# Reading the interface of a minibinder for a Parcubacteria 3D domain

The starting design is a 76-residue minibinder with three helices, modelled against a 3D domain-containing protein from the Parcubacteria group.

Target: MHDTALVAKTPLDEGRRRMTVHLTAYSSTFDQTDDTPLITAAGTRVRDGIVAANFLPLYTRIKIPELFGEKVFVVEDRMAKRFQDRVDLWFPDRASAKKFGIKTAEIVVL

Starting design: MRKLSERMLREIERDFRELMKDVKKDGLGEDDKEFVIHYANRRVRKRNRIDFDDDEFEEQLEKYLEELYEKMMKEQ

Predicted starting complex, target first:
Amino acid sequence: MHDTALVAKTPLDEGRRRMTVHLTAYSSTFDQTDDTPLITAAGTRVRDGIVAANFLPLYTRIKIPELFGEKVFVVEDRMAKRFQDRVDLWFPDRASAKKFGIKTAEIVVL
Amino acid sequence: MRKLSERMLREIERDFRELMKDVKKDGLGEDDKEFVIHYANRRVRKRNRIDFDDDEFEEQLEKYLEELYEKMMKEQ
Repeated sequence: MHDTALVAKTPLDEGRRRMTVHLTAYSSTFDQTDDTPLITAAGTRVRDGIVAANFLPLYTRIKIPELFGEKVFVVEDRMAKRFQDRVDLWFPDRASAKKFGIKTAEIVVL
Repeated sequence: MRKLSERMLREIERDFRELMKDVKKDGLGEDDKEFVIHYANRRVRKRNRIDFDDDEFEEQLEKYLEELYEKMMKEQ
């Protein structure tokens, strides 16, 4: 049992909820900073590492290992209600968002 | 139920035209139609503080943006 305690210190991915989702991208910097809303549904400001999703509680932490390795994203925003199985990633500019485009990948809910 | 007003339609078209100019400069890829419509839809809703729960507005907006995309792809 003592070695099981050491195994319990491995990454918290074991037993975590995993799901394959559609990933889309957005940004807030379309050249009109005064007119661009920078406030998320959680009331925070947009920044690297936030995502929008409807099917997860606000402040849920996720990883996207296939695309971003161990990077942790936080659900701080919402998106159109009809999308109950998508995650929308925030990027600092339109070009980065466009380059990411649309993908399907597994997420890990932490 | 919120509807797209004539003023909103004009503002959306103006803003979408600028977006399309930028995307065309970067070169169009296979998924760019879905990307720009998604990107523009979210921007319109955030700018106008449209509740994400309004599915009917969302559908109207997406349809209009699809029409704008097709129109502007036929332009130089």

Binder helix 2 provides much of the interface, with E34, F35, H38, Y39, R42 and K46 facing the target. Helix 1 lies against target R94 and K98, while helix 3 and the preceding loop meet target residues 78 to 82. All structures and binding effects here are computed estimates that no experiment has tested.

## Round 1

Q: What follows from D to L at position 22 (helix 1), D to S at position 26 (loop) and E to T at position 62 (helix 3)?

A: Predicted binding is far weaker, so the starting design remains the current lead. Binder D22 rested against target R94, while D26 and E62 formed salt bridges with target R94 and R82. The variant cannot be placed reliably. Removing three acids beside arginines plausibly costs electrostatic attraction.

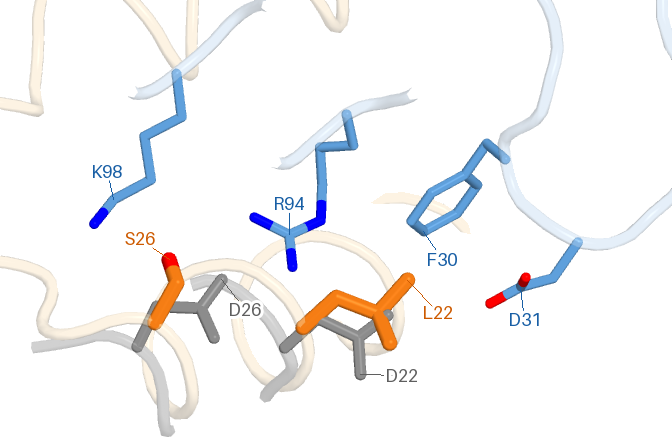
D to L at position 22 and D to S at position 26, overlaid on the earlier pose, with old side chains gray, new ones orange and target residues, including R94 and K98, blue. Each close-up shows one of several predicted models, with close polar atoms joined by dashes; only those that persist from model to model count as bonds in the text.

## Round 2

Q: How does the binder fare with V to A at position 44 and R to K at position 47 (helix 2), plus F to P at position 52 (loop)?

A: It is a much better predicted binder and becomes the current lead. Binder R47's hydrogen bond to target Q32 disappears, as do F52's contacts with target residues 78 to 81 and K46's salt bridge to target D77. None of the new residues touches the target consistently, so contacts do not explain the gain. Proline may stiffen the loop, but its contribution is not isolated.

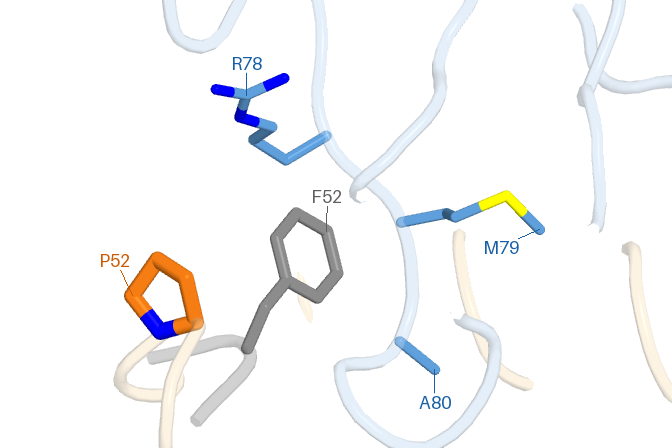
F to P at position 52, near target R78, M79 and A80.

## Round 3

Q: What about R to F at position 45 (helix 2) with E to D at position 58 (helix 3)?

A: The pair is expected to enhance affinity and is carried forward. Binder F45 sits against target A80, which arginine only grazed, and the shorter D58 keeps the salt bridge to target R82. A nonpolar ring plausibly suits alanine's methyl group, though either substitution could be responsible. This model also shows binder K46 bridging to target D77 again, and P52 making a backbone hydrogen bond with target K81.

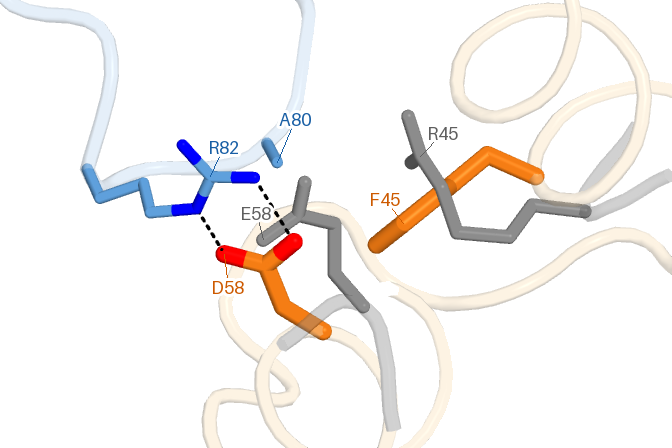
R to F at position 45 and E to D at position 58, beside target A80 and R82.

## Round 4

Q: What comes of R to Q at position 42, F to Q at position 45 and E to Q at position 62, across helices 2 and 3?

A: The set is predicted to be deleterious and is dropped. Binder R42 lay against target Y26 and M79 and paired with D77 and D88, whereas Q42 only hydrogen-bonds to the target's A80 backbone. Q45 scarcely reaches A80, and Q62 trades a salt bridge to target R82 for a hydrogen bond. Lost packing and lost charge may both contribute.

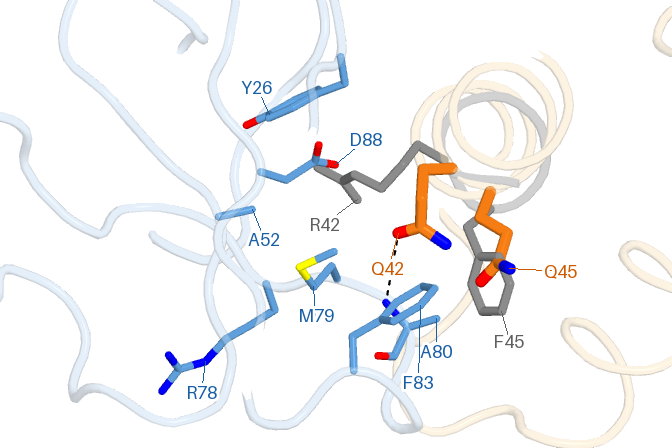
R to Q at position 42 and F to Q at position 45, near target Y26, M79, A80 and D88.

## Round 5

Q: What is the effect of F to E at position 35 (helix 2) with P to A at position 52 (loop)?

A: They are expected to reduce affinity sharply, and the current lead stands. Binder F35 nestles against target A97, K98, G101 and I102, while glutamate only brushes K98 and I102. Since A52 keeps the backbone bond to target K81, the likelier cause is a charge replacing the ring on a largely nonpolar patch.

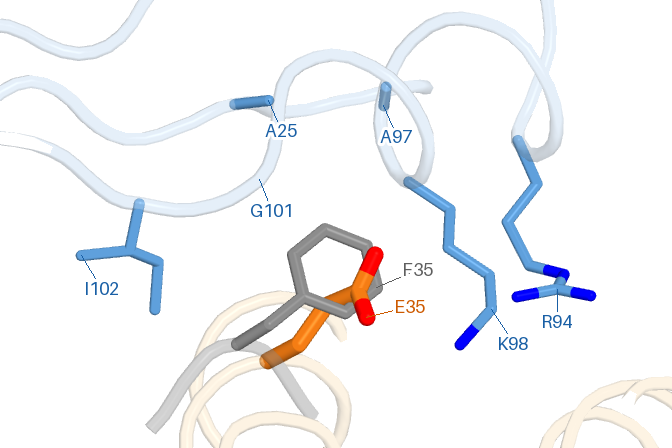
F to E at position 35, facing target A97, K98, G101 and I102.

## Round 6

Q: How do H to W at position 38 and F to W at position 45, both in helix 2, fare?

A: They are predicted to be neutral and are not kept. Binder W38 retains hydrogen bonds to target T24 and D88 and adds packing on M79, F83 and R86, while W45 still covers target A80. Binder E34, however, loses its salt bridge to target R86, which may offset the added surface.

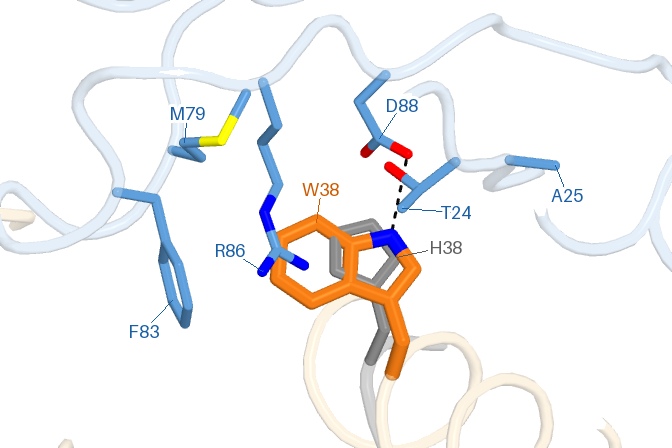
H to W at position 38, among target T24, M79, F83, R86 and D88.

## Round 7

Q: What happens with E to I at position 34 (helix 2) and D to E at position 58 (helix 3)?

A: The variant is a far poorer predicted binder and is set aside. Binder E34 hydrogen-bonded to target H22 and formed a salt bridge with R86. Isoleucine can do neither and keeps only the packing on target I102. Binder E58 still pairs with target R82, which points to position 34.

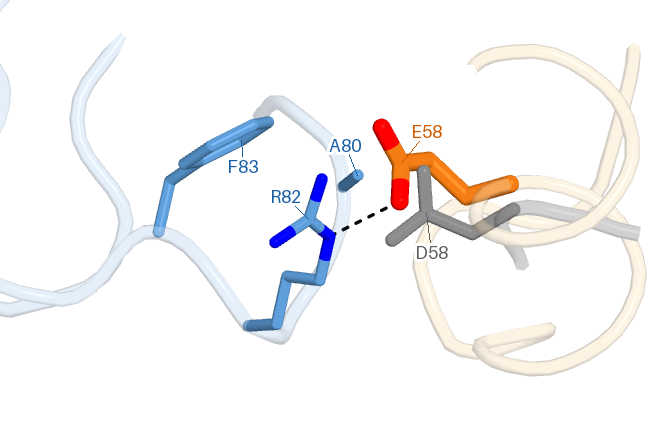
D to E at position 58, beside target A80, R82 and F83.

## Round 8

Q: And E to M at position 34 with F to V at position 45, both in helix 2?

A: Predicted binding is much weaker, leaving the current lead in place. Binder M34 touches target I102 but loses H22 and R86, and the small V45 falls short of target A80. Two nonpolar replacements now suggest that position 34 needs its carboxylate, although neither is tested alone.

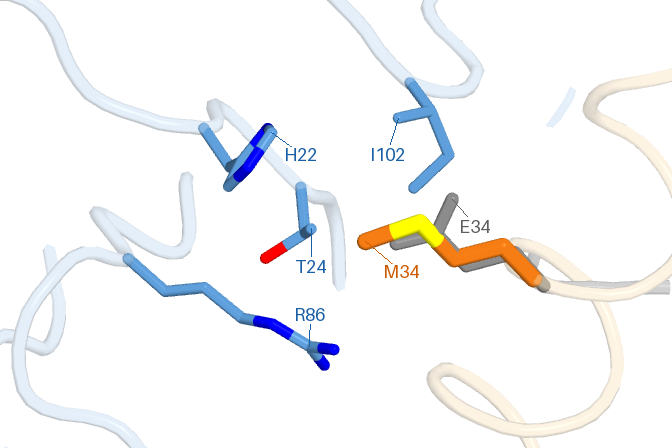
E to M at position 34, near target H22, R86 and I102.

## Round 9

Q: What results from P to Q at position 52 (loop) with D to E at position 58 (helix 3)?

A: The combination is predicted to be harmful and is discarded. Binder Q52 keeps the backbone bond to target K81 and adds contact with R78. E58 touches target A80 but loses R82. Because glutamate held that salt bridge in earlier models, its length alone is an unlikely explanation, and a looser loop may contribute.

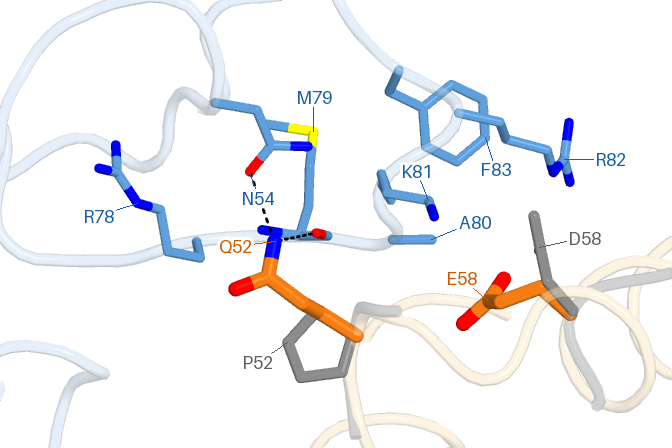
P to Q at position 52 and D to E at position 58, along target R78, A80, K81 and R82.

## Round 10

Q: What do R to M at position 42 (helix 2) and Q to E at position 60 (helix 3) do?

A: Predicted binding is essentially unchanged, so the current lead stays. Binder M42 gives up the salt bridges to target D77 and D88 and a hydrogen bond to R78's backbone, yet still lies against Y26 and M79. Position 60 makes no lasting contact. Packing, which glutamine lost in round 4, may matter more than charge at position 42.

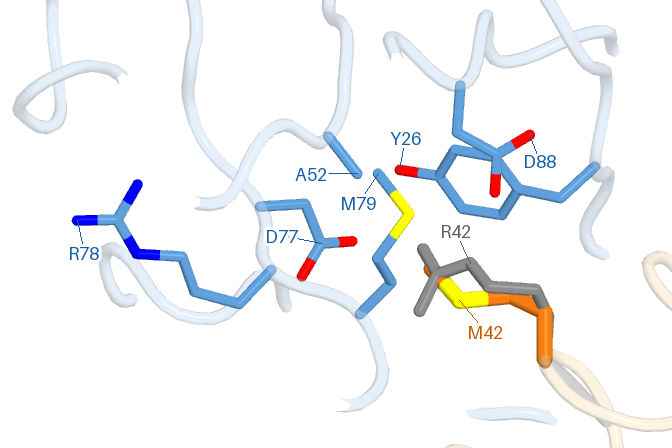
R to M at position 42, among target Y26, D77, M79 and D88.

## Round 11

Q: How does the design respond to D to E at position 31 (loop) and F to T at position 35 (helix 2)?

A: A large drop in affinity is predicted, and neither substitution is kept. Binder E31 loses aspartate's contact with target I102. T35 reaches target G101 and I102 but no longer A97 or K98. Together with round 5, this suggests that the patch needs a large nonpolar side chain.

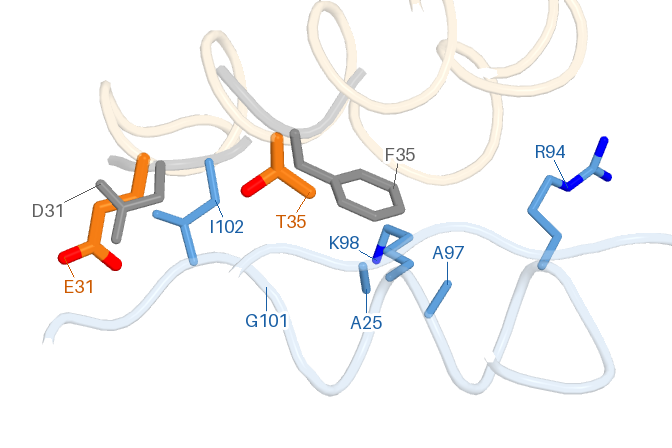
D to E at position 31 and F to T at position 35, near target A97, K98, G101 and I102.

## Round 12

Q: What follows from N to G at position 41 and K to R at position 46 (helix 2), plus D to N at position 55 (helix 3)?

A: The set is predicted to be harmless but no better, and is not adopted. Binder R46 preserves lysine's salt bridge to target D77 and adds contacts with Y26, S28 and T36. N55 loses the salt bridge to target K81, while G41 removes only glancing contacts. Gains and losses may cancel.

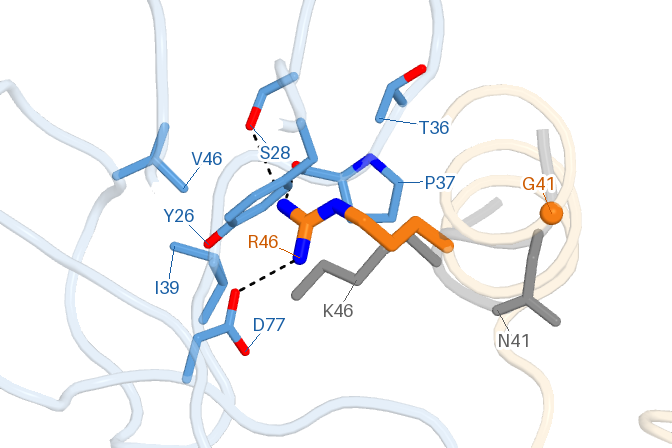
K to R at position 46 and N to G at position 41, with target Y26, S28, P37 and D77.

## Round 13

Q: What about L to S at position 19 (helix 1) with N to E at position 41 (helix 2)?

A: This is a poorer predicted binder, so the current lead holds. Binder E41 gains a salt bridge to target R82, but S19 hardly reaches target R94, where leucine packed. The lost nonpolar contact may outweigh the new charge pair.

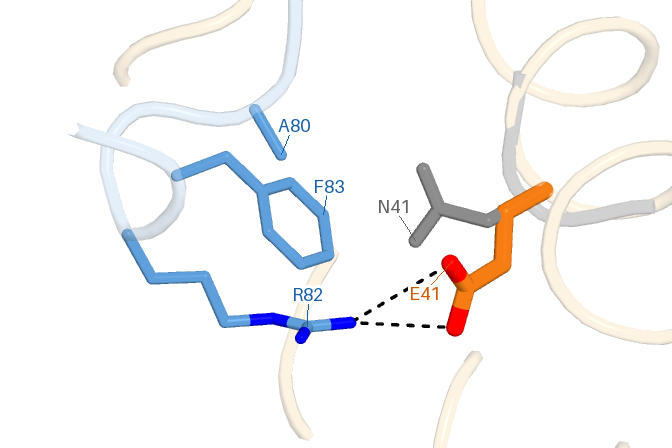
N to E at position 41, near target A80, R82 and F83.

## Round 14

Q: What comes of K to M at position 46 (helix 2), with R to Y at position 49 and P to L at position 52 (loop)?

A: They are predicted to be strongly deleterious and are dropped. Binder M46 packs against the target but loses the bonds to D77 and the I39 backbone. Y49 gives up arginine's bonds to target D34 and T36, and L52 loses the backbone bond to target K81. With so many polar links gone, no single substitution can be blamed.

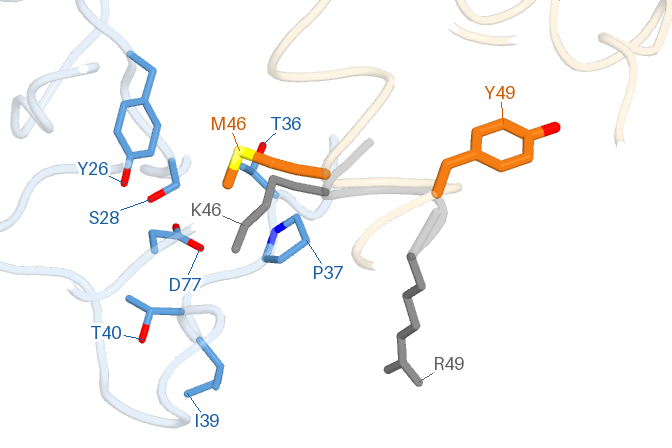
K to M at position 46 and R to Y at position 49, near target T36, P37, I39 and D77.

## Round 15

Q: What is the effect of G to K at position 29 (loop) and M to V at position 72 (helix 3)?

A: They are predicted to be neutral and are left out. Neither position engages the target consistently, before or after.

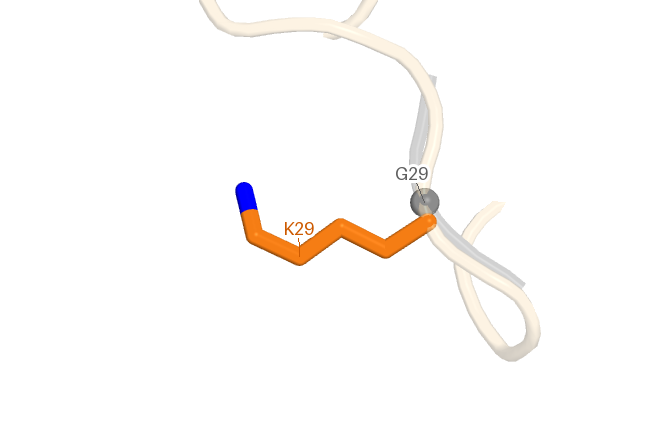
G to K at position 29, with no target residue close enough to draw.

## Round 16

Q: What is the effect of K to E at position 21 (helix 1) and V to A at position 36 (helix 2)?

A: The pair is predicted to be beneficial and joins the current lead. Neither position has a lasting target contact, so the interface offers no explanation. Alanine may favor the helix, or added negative charge may suit the target's basic residues, but both ideas are conjecture.

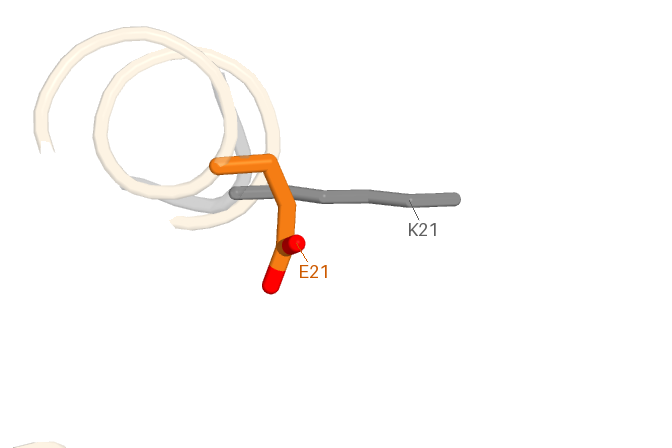
K to E at position 21, with no target residue near enough to show.

## Round 17

Q: How do K to F at position 24 (helix 1) and R to L at position 43 (helix 2) fare?

A: Expected affinity hardly moves, and the current lead stays. Binder position 24 remains off the interface. L43 rests on target P37, whereas arginine grazed T29, and binder Y39 loses contact with target A97. The exchange appears roughly even.

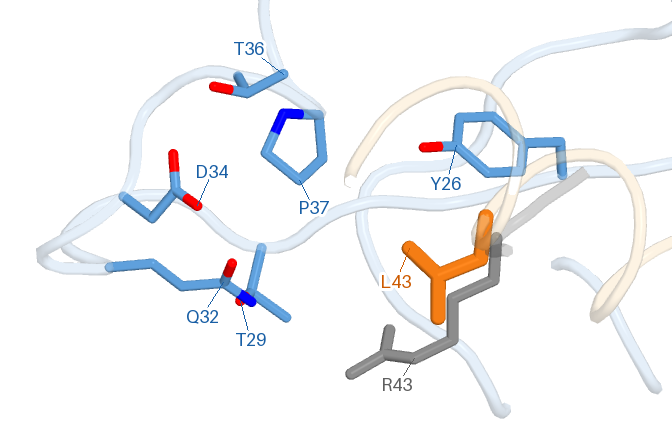
R to L at position 43, near target T29 and P37.

## Round 18

Q: What happens with R to M at position 42 and R to L at position 43 (helix 2), plus Y to F at position 64 (helix 3)?

A: The trio is predicted to be neutral and is not retained. Binder M42 again keeps target Y26 and M79 without the salt bridges, L43 now leans on target T29, and position 64 stays clear of the target. Neither arginine's charge appears essential.

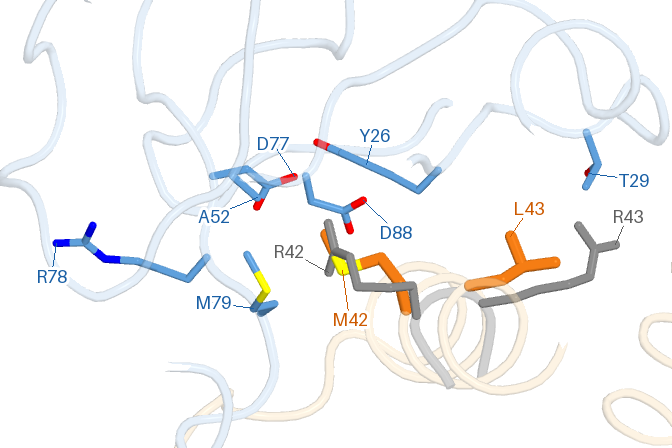
R to M at position 42 and R to L at position 43, near target Y26, T29 and M79.

## Round 19

Q: What results from R to M at position 42 (helix 2) with I to V at position 50 (loop)?

A: Predicted binding is about the same, and the current lead is unchanged. Binder position 50 makes no persistent contact, so this is further evidence that methionine's packing on target Y26 and M79 can stand in for arginine.

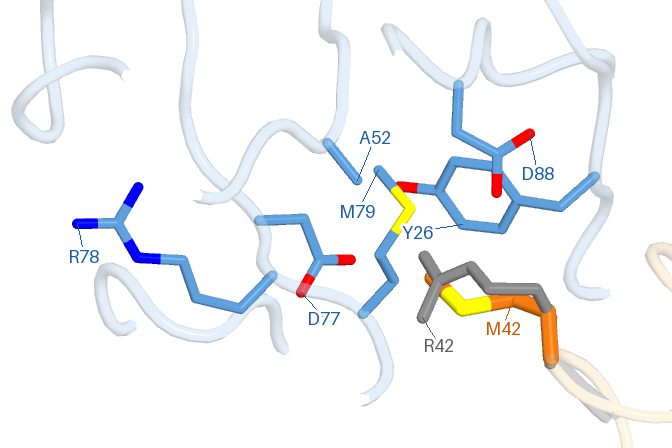
R to M at position 42, beside target Y26, D77, M79 and D88.

## The resulting design

The best design comes from round 16 and carries the substitutions of rounds 2, 3 and 16. It has a confidently modelled interface and is a far better predicted binder than the start.

Final sequence: MRKLSERMLREIERDFRELMEDVKKDGLGEDDKEFAIHYANRRAFKKNRIDPDDDEFDEQLEKYLEELYEKMMKEQ

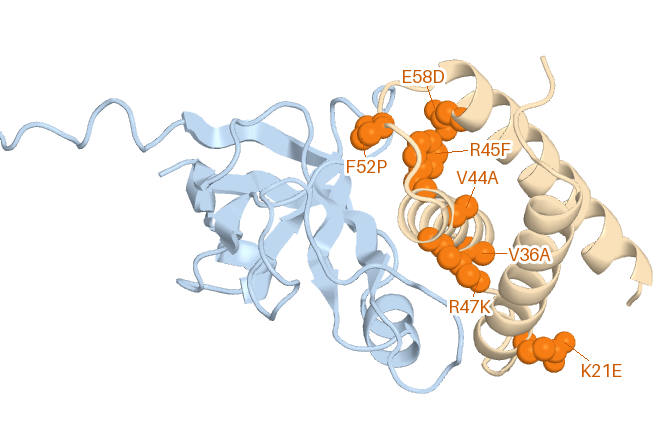
The final complex, with the target pale blue, the binder pale orange and side chains that differ from the start as orange spheres.

## What this target wants

Most evidence comes from combined substitutions, so preferences at single positions are inferences. The predictions favor an interface carried by binder helix 2, with glutamate at 34 for target H22 and R86, and phenylalanine at 35 for the patch from target A97 to I102. Binder position 38 accepts a hydrogen-bonding ring, H or W, against target T24 and D88. Y39 lies on target Y26 and S27 but is never varied. Position 42 suits a long side chain, R or M, against target Y26 and M79. Position 45 suits an aromatic ring over target A80, and 46 a positive charge near target D77.

Around this core, the predictions favor leucine at binder position 19, proline at 52, and acids at 22, 26, 58 and 62 on the sides facing target R94 and R82. They disfavor nonpolar residues at 34, small or charged ones at 35, and stripping several polar links at once. Extra contacts alone do not ensure stronger predicted binding, and positions outside the interface can still matter.